Changes to a minibinder against uroporphyrinogen-III C-methyltransferase

The target was uroporphyrinogen-III C-methyltransferase from Chloroflexota.

Target sequence: MNRIELQYGMVGTVYLVGAGPGAPDLLTLRGANLLRRAGAVLYDALANNALLGLTPDDAELIYVGKRAGRHALNQTEINELLRRKAHVHPIVVRLKGGDPFVFGRGGEEMEYLRRHGVPVEIVPGVSSAIAAPAAVGIPVTQREVCRSFAVVTGHTFDGDDAVNWLALAQLDTLIVLMGLAHVGKIADSLIAAGRAPETPAAAIQSATLPDQRQVAATLGTLAQAVAEAEIGAPAVLVFGEVVRMATPTPQPGAWWLPKPAAGHIHFVGAV

Starting binder sequence: MEEEEQFIIIVERPFFTEEQLEKIEEKVEEYAPEYGVDVEKDEEIRYIFYFVFAKNKETKKQFRKKMKEWAEKFLKNR

The predicted pose of the binder on its target:
């Protein structure tokens, strides 16, 4: 009934759903419930594709990321596709890695949909900004050690110049997403702004996934440690005394979809 | 802009031997060109994903049906 009624002038709701940091069982219950009821799911490579196993067999699955030899949608085209699918389906899920509002462009998607009369709801997700430190035993705050933290993206450092290094150097905990290419610049600039070179630091690759790798070092030595360990993207950088709390983390055990299907071979998105 | 027709085959790796996983992949590789679909594999410890891209709904439906029928027989006989 919902899909037929929607075709007669009703507009469905778009849900911007946080997929979490990688491990499928770090998806929220609300995100999982929406995926199970979705008529359409727009997804890219930043969300763990195992989550698509939660969707109905008849759901429309739409990859909106880049693939070789295929037309890639820009952000405006993604926004318009969401609008169009909301006129067909009562529930449209935009599945976004991490959290939709933490460097995920969810605000732009929400604003576009609102301007075009499409109801939009946000489902928070576990950002790598907190999940990556947690995966190696680093709390981003700690009583009497760290009362605040900040999250910045590595794109902050692509340009040059408006960076307030003095302010960043004074933060107890600094977390940098997508900043691995700038690790040397970040370290040098923080030291020049007064941060002790001995400040504990870590880089965490592919947090929560089976191929997770990490190094712990100091602000002054992190770039060398990253190079020597061949830490690659995607990686999260953590700077601050809380890094001393890092522990060796066992490789994650088996984790499964919240409702694994029988038979162990799933055909998803086909009707 | 034009959306390709898509679906995904998800294989739960730990429930199959390597020989069985090879048989699944061989069948995907055998049928994909017969139906003119593009398949992109992504593999991790728990899952193998076969992302299937078809030019139209009829091609998607035919390939999916063939793979599903094969998989049902494969699962009964493993």
């Amino acid at each position: 009934m919902n899909r037929i009624e929607l075709q007669y002038g009703m507009v469905g709701t778009v849900y911007l759903v946080g997929a979490g940091p990688g491990a499928p069982d770090l998806l929220t219950l609300r995100g999982a419930n929406l995926l199970r009821r979705a008529g359409a799911v727009l997804y890219d490579a930043l969300a763990n594709n195992a989550l698509l196993g939660l969707t109905p067999d008849d759901a429309e699955l739409i990859y909106v990321g880049k693939r070789a030899g295929r037309h890639a949608l820009n952000q405006t085209e993604i926004n318009e596709l969401l609008r169009r699918k909301a006129h067909v389906h009562p529930i449209v899920v935009r599945l976004k890695g991490g959290d939709p509002f933490v460097f995920g462009r969810g605000g732009e998607e929400m604003e576009y949909l609102r301007r075009h009369g499409v109801p939009v709801e946000i489902v928070p997700g576990v950002s790598s900004a907190i999940a990556a430190p947690a995966a190696v035993g680093i709390p981003v705050t700690q009583r009497e050690v760290c009362r605040s933290f900040a999250v910045v993206t590595g794109h902050t450092f692509d340009g040059d110049d408006a960076v307030n290094w003095l302010a960043l150097a004074q933060l107890d905990t600094l977390i940098v997403l997508m900043g691995l290419a700038h690790v040397g610049k970040i370290a040098d600039s923080l030291i020049a702004a007064g941060r002790a070179p001995e400040t504990p630091a870590a880089a965490i690759q592919s947090a929560t996934l089976p191929d997770q790798r990490q190094v712990a070092a100091t602000l002054g030595t992190l770039a060398q440690a990253v190079a020597e360990a061949e830490i690659g993207a995607p990686a999260v950088l953590v700077f601050g005394e809380v890094v001393r709390m890092a522990t060796p983390t066992p490789q994650p055990g088996a984790w499964w979809l919240p409702k694994p299907a029988a038979g162990h071979i799933h055909f998803v998105g086909a009707v | 802009m034009e959306e390709e027709e898509q679906f995904i085959i998800i294989v739960e790796r730990p429930f199959f031997t390597e020989e069985q996983l090879e048989k699944i992949e061989e069948k995907v590789e055998e049928y994909a060109p017969e139906y003119g679909v593009d398949v992109e594999k992504d593999e991790e410890i728990r899952y193998i994903f076969y992302f299937v891209f078809a030019k139209n709904k009829e091609t998607k439906k035919q390939f999916r049906k063939k793979m599903k029928e094969w998989a049902e027989k494969f699962l009964k006989n493993r």

All structures and outcomes below were computed with a structure prediction model rather than measured, and real binding may differ.

1. The first candidate carried R64K in the binder's second helix, where arginine lay against target F267 and hydrogen-bonded to its backbone. The change was predicted to be neutral, and the starting design was kept. Lysine still touched F267, reached target V271 and bonded to the backbone of G269 instead, so one long, positive side chain apparently stood in for another.

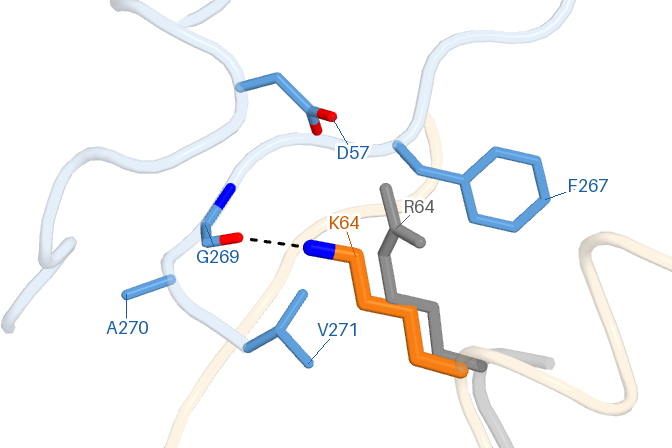
R64K near target F267, G269 and V271, with the old side chain in gray, the new one in orange and target residues in blue. Here and below, any dashes link polar atoms that lie close in one sampled model; a bond that most other predictions lack is treated as absent in the text.

2. R46Q changed the loop before the binder's third strand, where arginine touched target W255 and hydrogen-bonded to the backbone of G253. This candidate ranked higher and became the best design so far. Glutamine rested against target A254 and bonded to the W255 backbone, while binder F7 gained contact with target F267. A shorter, uncharged side chain may fit this target loop more easily.

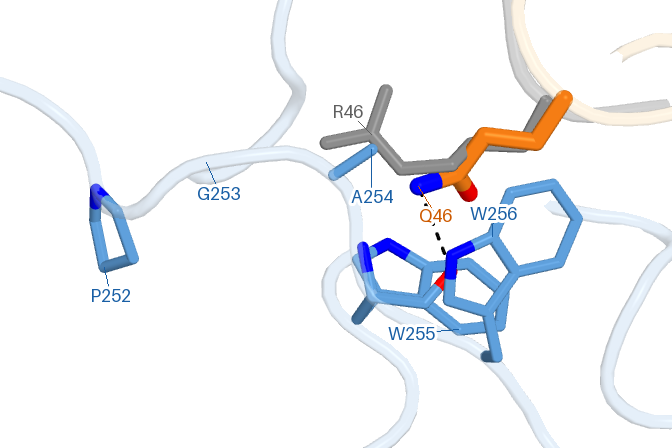
R46Q beside target G253, A254 and W255.

3. Q6V and I10Y both fell in the binder's first strand. Q6 had lain along target L61, I62 and Y63, hydrogen-bonding to the backbone there and to Y43, while I10 touched target H266 and paired with its backbone. The candidate ranked lower and was dropped. It could not be placed reliably on the target, so there were no new contacts to show which change was responsible.

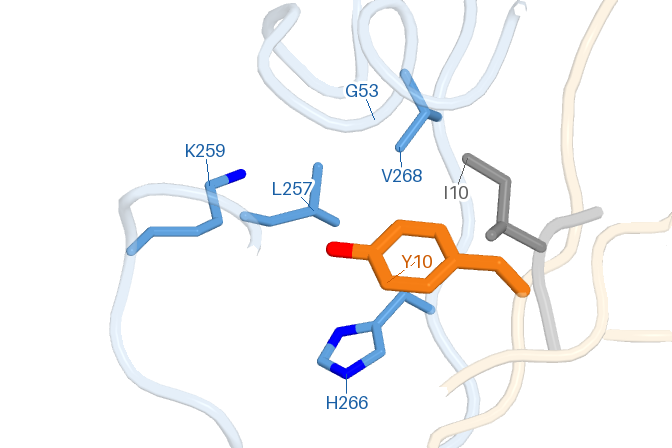
I10Y with target G53, H266 and V268.

4. K68W replaced a lysine in the binder's second helix that leaned on target F267. The ranking was essentially unchanged, and lysine stayed. Tryptophan touched the same residue, while contacts elsewhere were both gained and lost. A large aromatic ring seemingly offered F267 little beyond what the hydrocarbon stem of lysine already gave.

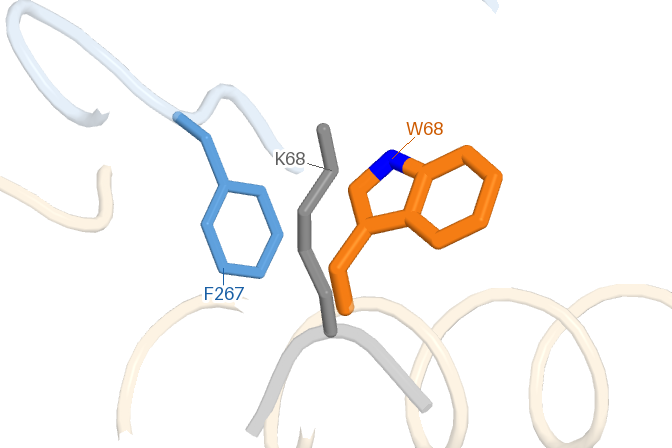
K68W next to target F267.

5. This candidate combined I8K, F15Y and K60A. On the target, binder I8 had touched L52 and L61 and paired with the V268 backbone, loop residue F15 had met W256 and H264, and second-helix K60 had touched V271 and bonded to the A270 backbone. The set was predicted to be neutral and was not kept. The binder shifted: K8 left the leucines for a hydrogen bond with target Y43, Y15 retained only H264, and A60 just grazed V271. Binder E3 and E4 lost salt bridges, so gains and losses may have cancelled.

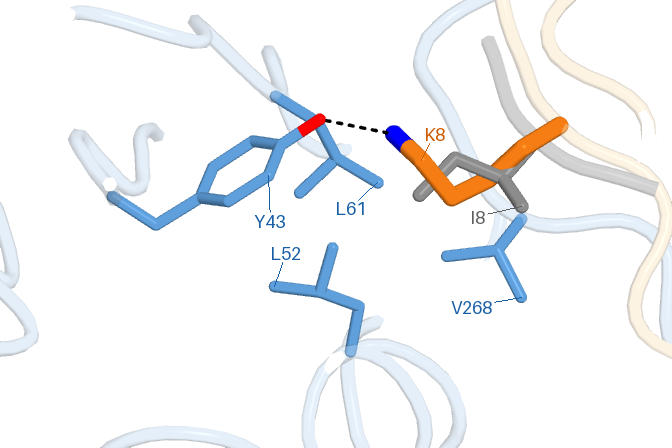
I8K among target Y43, L52, L61 and V268.

6. K60W altered the same second-helix lysine, which touched target V271 and hydrogen-bonded to the A270 backbone. It was predicted to destabilize the complex and was discarded. The model gave no dependable arrangement of the two chains. Tryptophan may be too bulky beside the end of the target chain, though no contacts confirmed this.

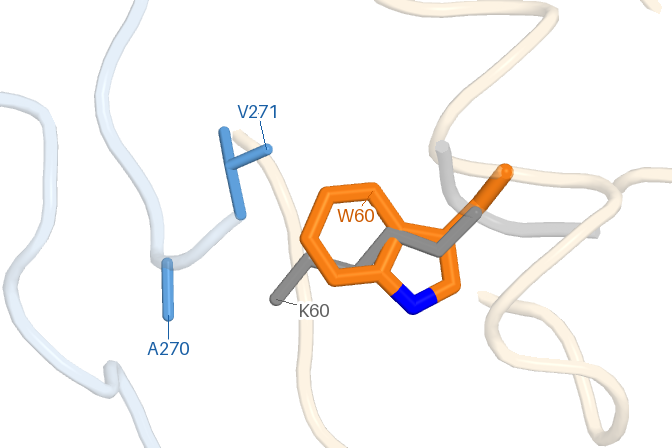
K60W beside target A270 and V271.

7. I8L changed the first-strand isoleucine that sat against target L52 and L61 and paired with the V268 backbone. The candidate was superior by the score, and L8 was carried forward. Leucine had the same partners, so the contacts did not explain the gain. Its branch point, one carbon farther from the backbone, might suit this hydrophobic patch better.

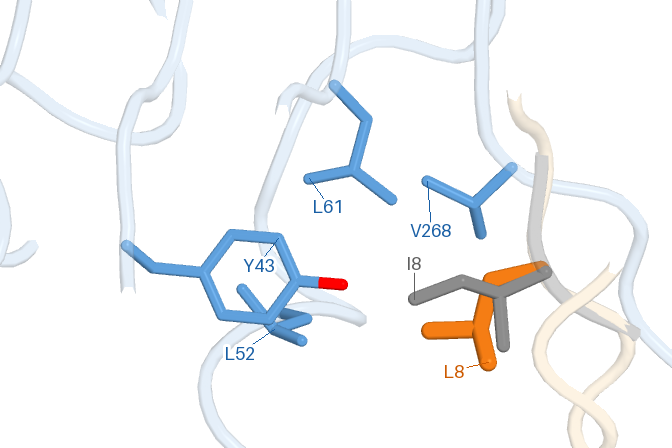
I8L with target L52, L61 and V268.

8. Q6G removed a first-strand side chain that, in the best design so far, hydrogen-bonded to target Y43 and touched both Y43 and L61. It was predicted to be strongly deleterious, and glutamine stayed. Glycine only brushed target A270, and binder F7 lost its contact with target F267. Losing the glutamine's interactions probably mattered, and flexible glycine may also have loosened the strand.

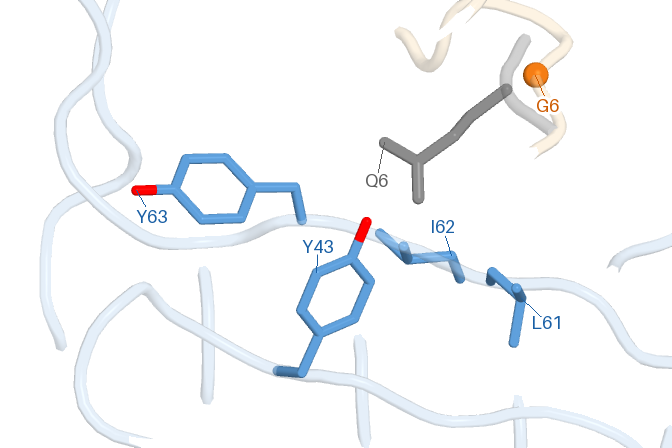
Q6G near target Y43, L61, I62 and Y63.

9. E5Q, E12Q and E40D came together. In the binder's first strand, E5 had no lasting target contact, while E12 paired with the backbone of target H264 and hydrogen-bonded to H264 and H266. Second-strand E40 formed a salt bridge with target R67. The combination was predicted to stabilize the complex and became the best design so far. Q5 remained free, Q12 kept its bonds to H264 and touched target W256, and D40 kept the salt bridge. Reducing the binder's negative charge may have helped, but no change was tested alone.

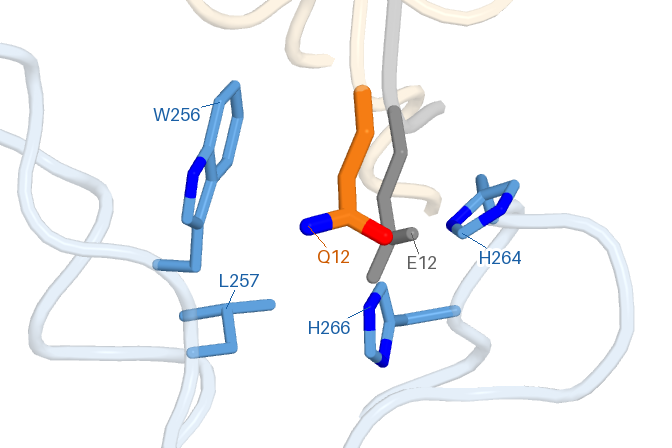
E12Q with target W256, H264 and H266.

10. F51H was paired with K60A. F51, in the binder's third strand, had rested on target Y43 and N49, while K60 touched target A270 and bonded to the G269 backbone. The pair ranked higher, and both changes were kept. Histidine hydrogen-bonded to Y43 and N49 and lay against target Y43 and Y63, and A60 touched V271. Binder D40 traded its salt bridge for a bond to the backbone of target A68. A ring with polar nitrogens plausibly suits tyrosine and asparagine neighbors, although K60A may have contributed too.

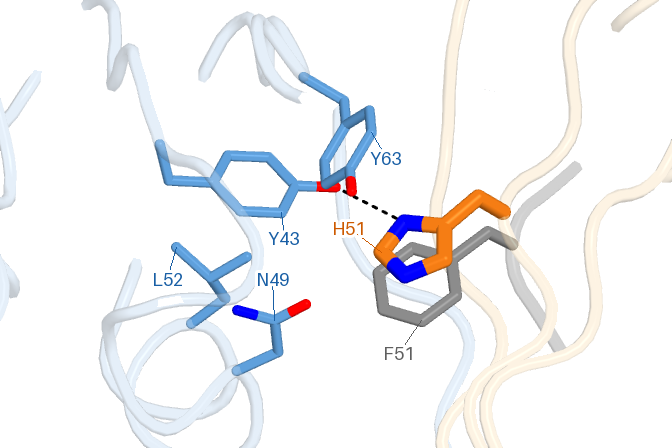
F51H among target Y43, N49 and Y63.

11. Q46Y and F53T replaced a loop glutamine touching target P210 and W256 and a third-strand phenylalanine lying on target Y63 and R67. The candidate was far inferior by the score and was set aside. Its position on the target was too uncertain to read contacts from. Crowding in the loop and loss of the aromatic cover over Y63 were both possible causes.

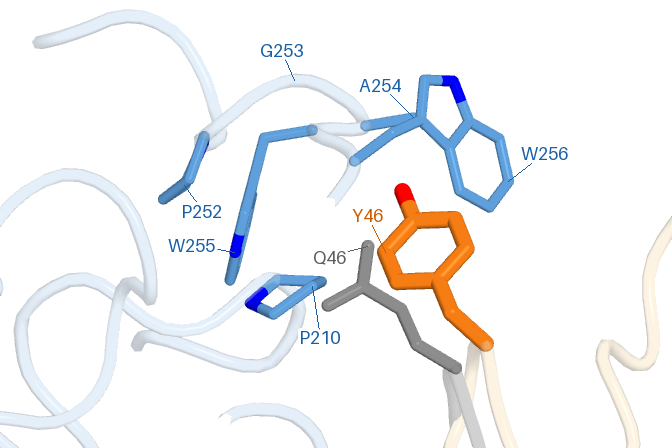
Q46Y near target P210, W255 and W256.

12. F53Y and L75H changed the phenylalanine on target Y63 and R67 and a second-helix leucine touching target G263 and I265. Together they were predicted to be deleterious, and neither was retained. Y53 kept R67 but lost Y63. H75 touched target A262 and G263 and bonded to the G263 backbone, but left I265. The new hydrogen bond probably did not repay the lost hydrophobic contacts.

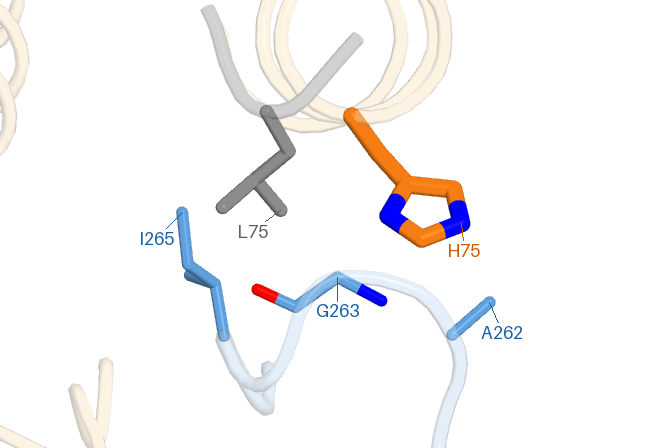
L75H beside target A262, G263 and I265.

13. This candidate carried I10Q, I24M and the reversal H51F. Binder I10 had touched target H266 and V268, first-helix I24 had touched target I265, and H51 had hydrogen-bonded to target Y43 and N49. It ranked far lower and was dropped. Q10 kept only its backbone pairing with H266, M24 still met I265, and F51 touched Y43 and N49 without hydrogen bonds. The losses at positions 10 and 51 seemed the likeliest causes, though the changes were not separated.

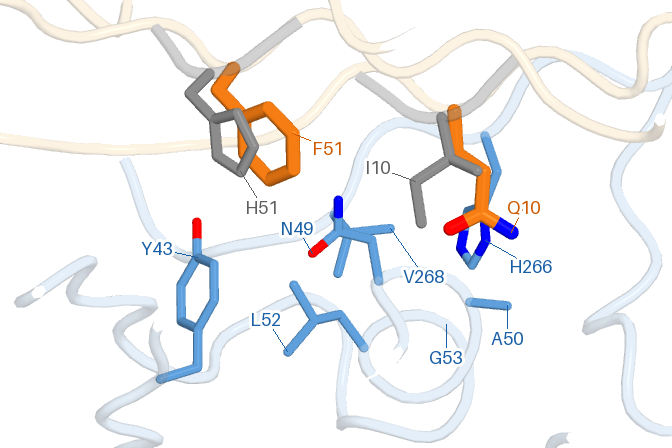
I10Q and H51F with target Y43, N49, H266 and V268.

14. E4Q and I45V lay in binder loops, where E4 formed a salt bridge with target R67 and I45 touched target D211. The candidate ranked about level with the best design so far, which stayed in place. Q4 hydrogen-bonded to R67, and V45 still reached D211. Binder D38 and D40 took up salt bridges with R67, perhaps making up for the missing charge.

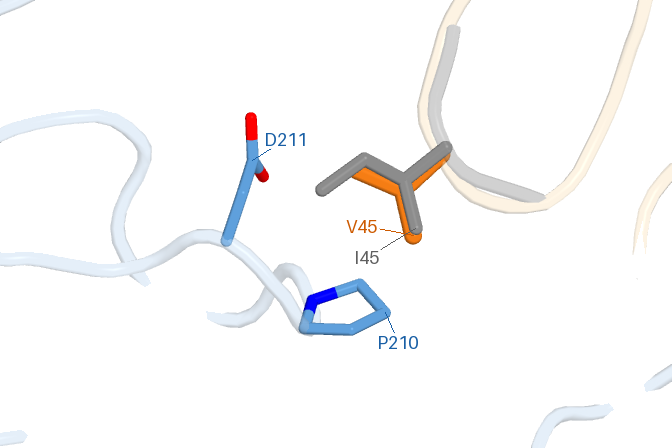
I45V next to target P210 and D211.

15. L8Y, R13T and A60V were made together. Binder L8 had touched target L52 and paired with the V268 backbone, loop residue R13 had no consistent partner, and A60 met target V271. The set was predicted to destabilize the complex greatly and was not kept. No trustworthy placement emerged, leaving the cause open. The larger side chains at positions 8 and 60 may have crowded the target's tail.

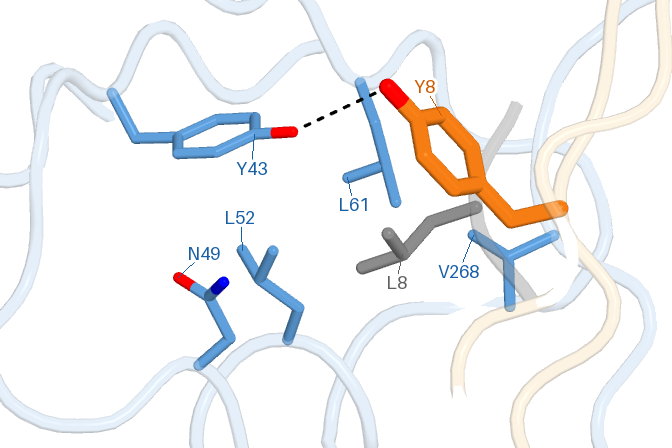
L8Y among target Y43, L52, L61 and V268.

16. Q12E, Q46L and H51Q made up the next candidate. Binder Q12 had touched target W256 and bonded to H264 and H266, Q46 had touched target P210 and W256, and H51 had engaged target Y43, N49 and Y63. The result was far inferior by the score and was discarded. E12 kept the histidines but lost W256, L46 moved to target W255, and Q51 retained only a hydrogen bond to Y43. Glutamine apparently could not reproduce the histidine ring's packing, though losing W256 may also have counted.

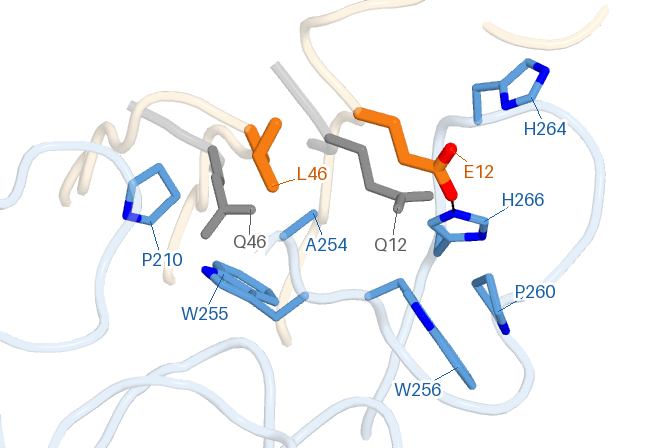
Q12E and Q46L with target P210, W255, W256, H264 and H266.

17. I10M was combined with D40L. Binder I10 had touched target H266 and V268 and paired with the H266 backbone, while D40 hydrogen-bonded to the backbone of target A68. The changes were predicted to be beneficial and were both kept. M10 preserved the backbone pairing and reached target A50, and L40 settled against target Y63. These hydrophobic contacts may have outweighed the losses, which included the salt bridge from binder E3 to target R84, but neither change could be credited alone.

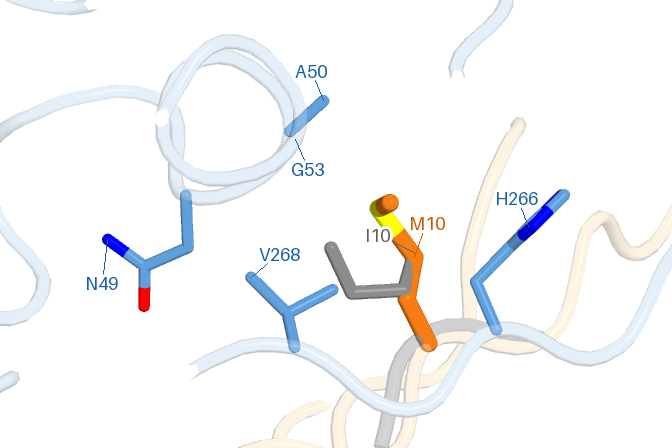
I10M near target A50, H266 and V268.

The best design overall was candidate 17, which differed from the start by E5Q, I8L, I10M, E12Q, E40L, R46Q, F51H and K60A. It ranked far higher than the starting design, and its interface was predicted with confidence.

Final binder sequence: MEEEQQFLIMVQRPFFTEEQLEKIEEKVEEYAPEYGVDVLKDEEIQYIFYHVFAKNKETAKQFRKKMKEWAEKFLKNR

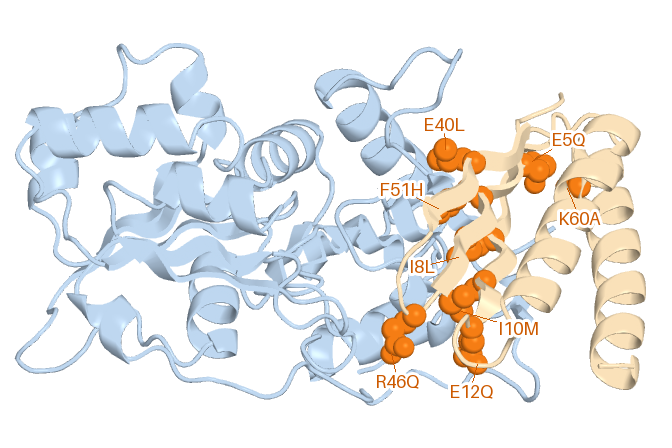
The whole final complex, with the target in pale blue, the binder in pale orange and the side chains that differ from the start as orange spheres.

The predictions favored a binder whose first strand paired with the target's tail, joining the backbones of binder positions 8, 10 and 12 to target V268, H266 and H264. The preferred side chains were leucine at 8, against target L52, and, within combined changes, methionine at 10 and glutamine at 12. Binder F16, I24 and L75 gave target I265 a hydrophobic surround, while binder I9 and the second helix enclosed target F267.

Around target Y43, N49 and Y63, the predictions favored hydrogen bonding alongside hydrophobic cover. The binder supplied this with glutamine at 6, histidine at 51, phenylalanine at 53 and leucine at 40. Glutamine was also preferred to arginine at binder position 46, beside target W255, and acidic binder E3 and E4 met basic target K85, R67 and R70.

The clearest things to avoid were glycine at binder position 6 and tryptophan at 60. Tyrosine at 8, 10 or 46, glutamine at 10, and replacements of H51, F53 or L75 appeared only in lower-ranking combinations, so the evidence against each was less direct. Lysine at 64 and tryptophan at 68 were tolerated but brought no predicted gain.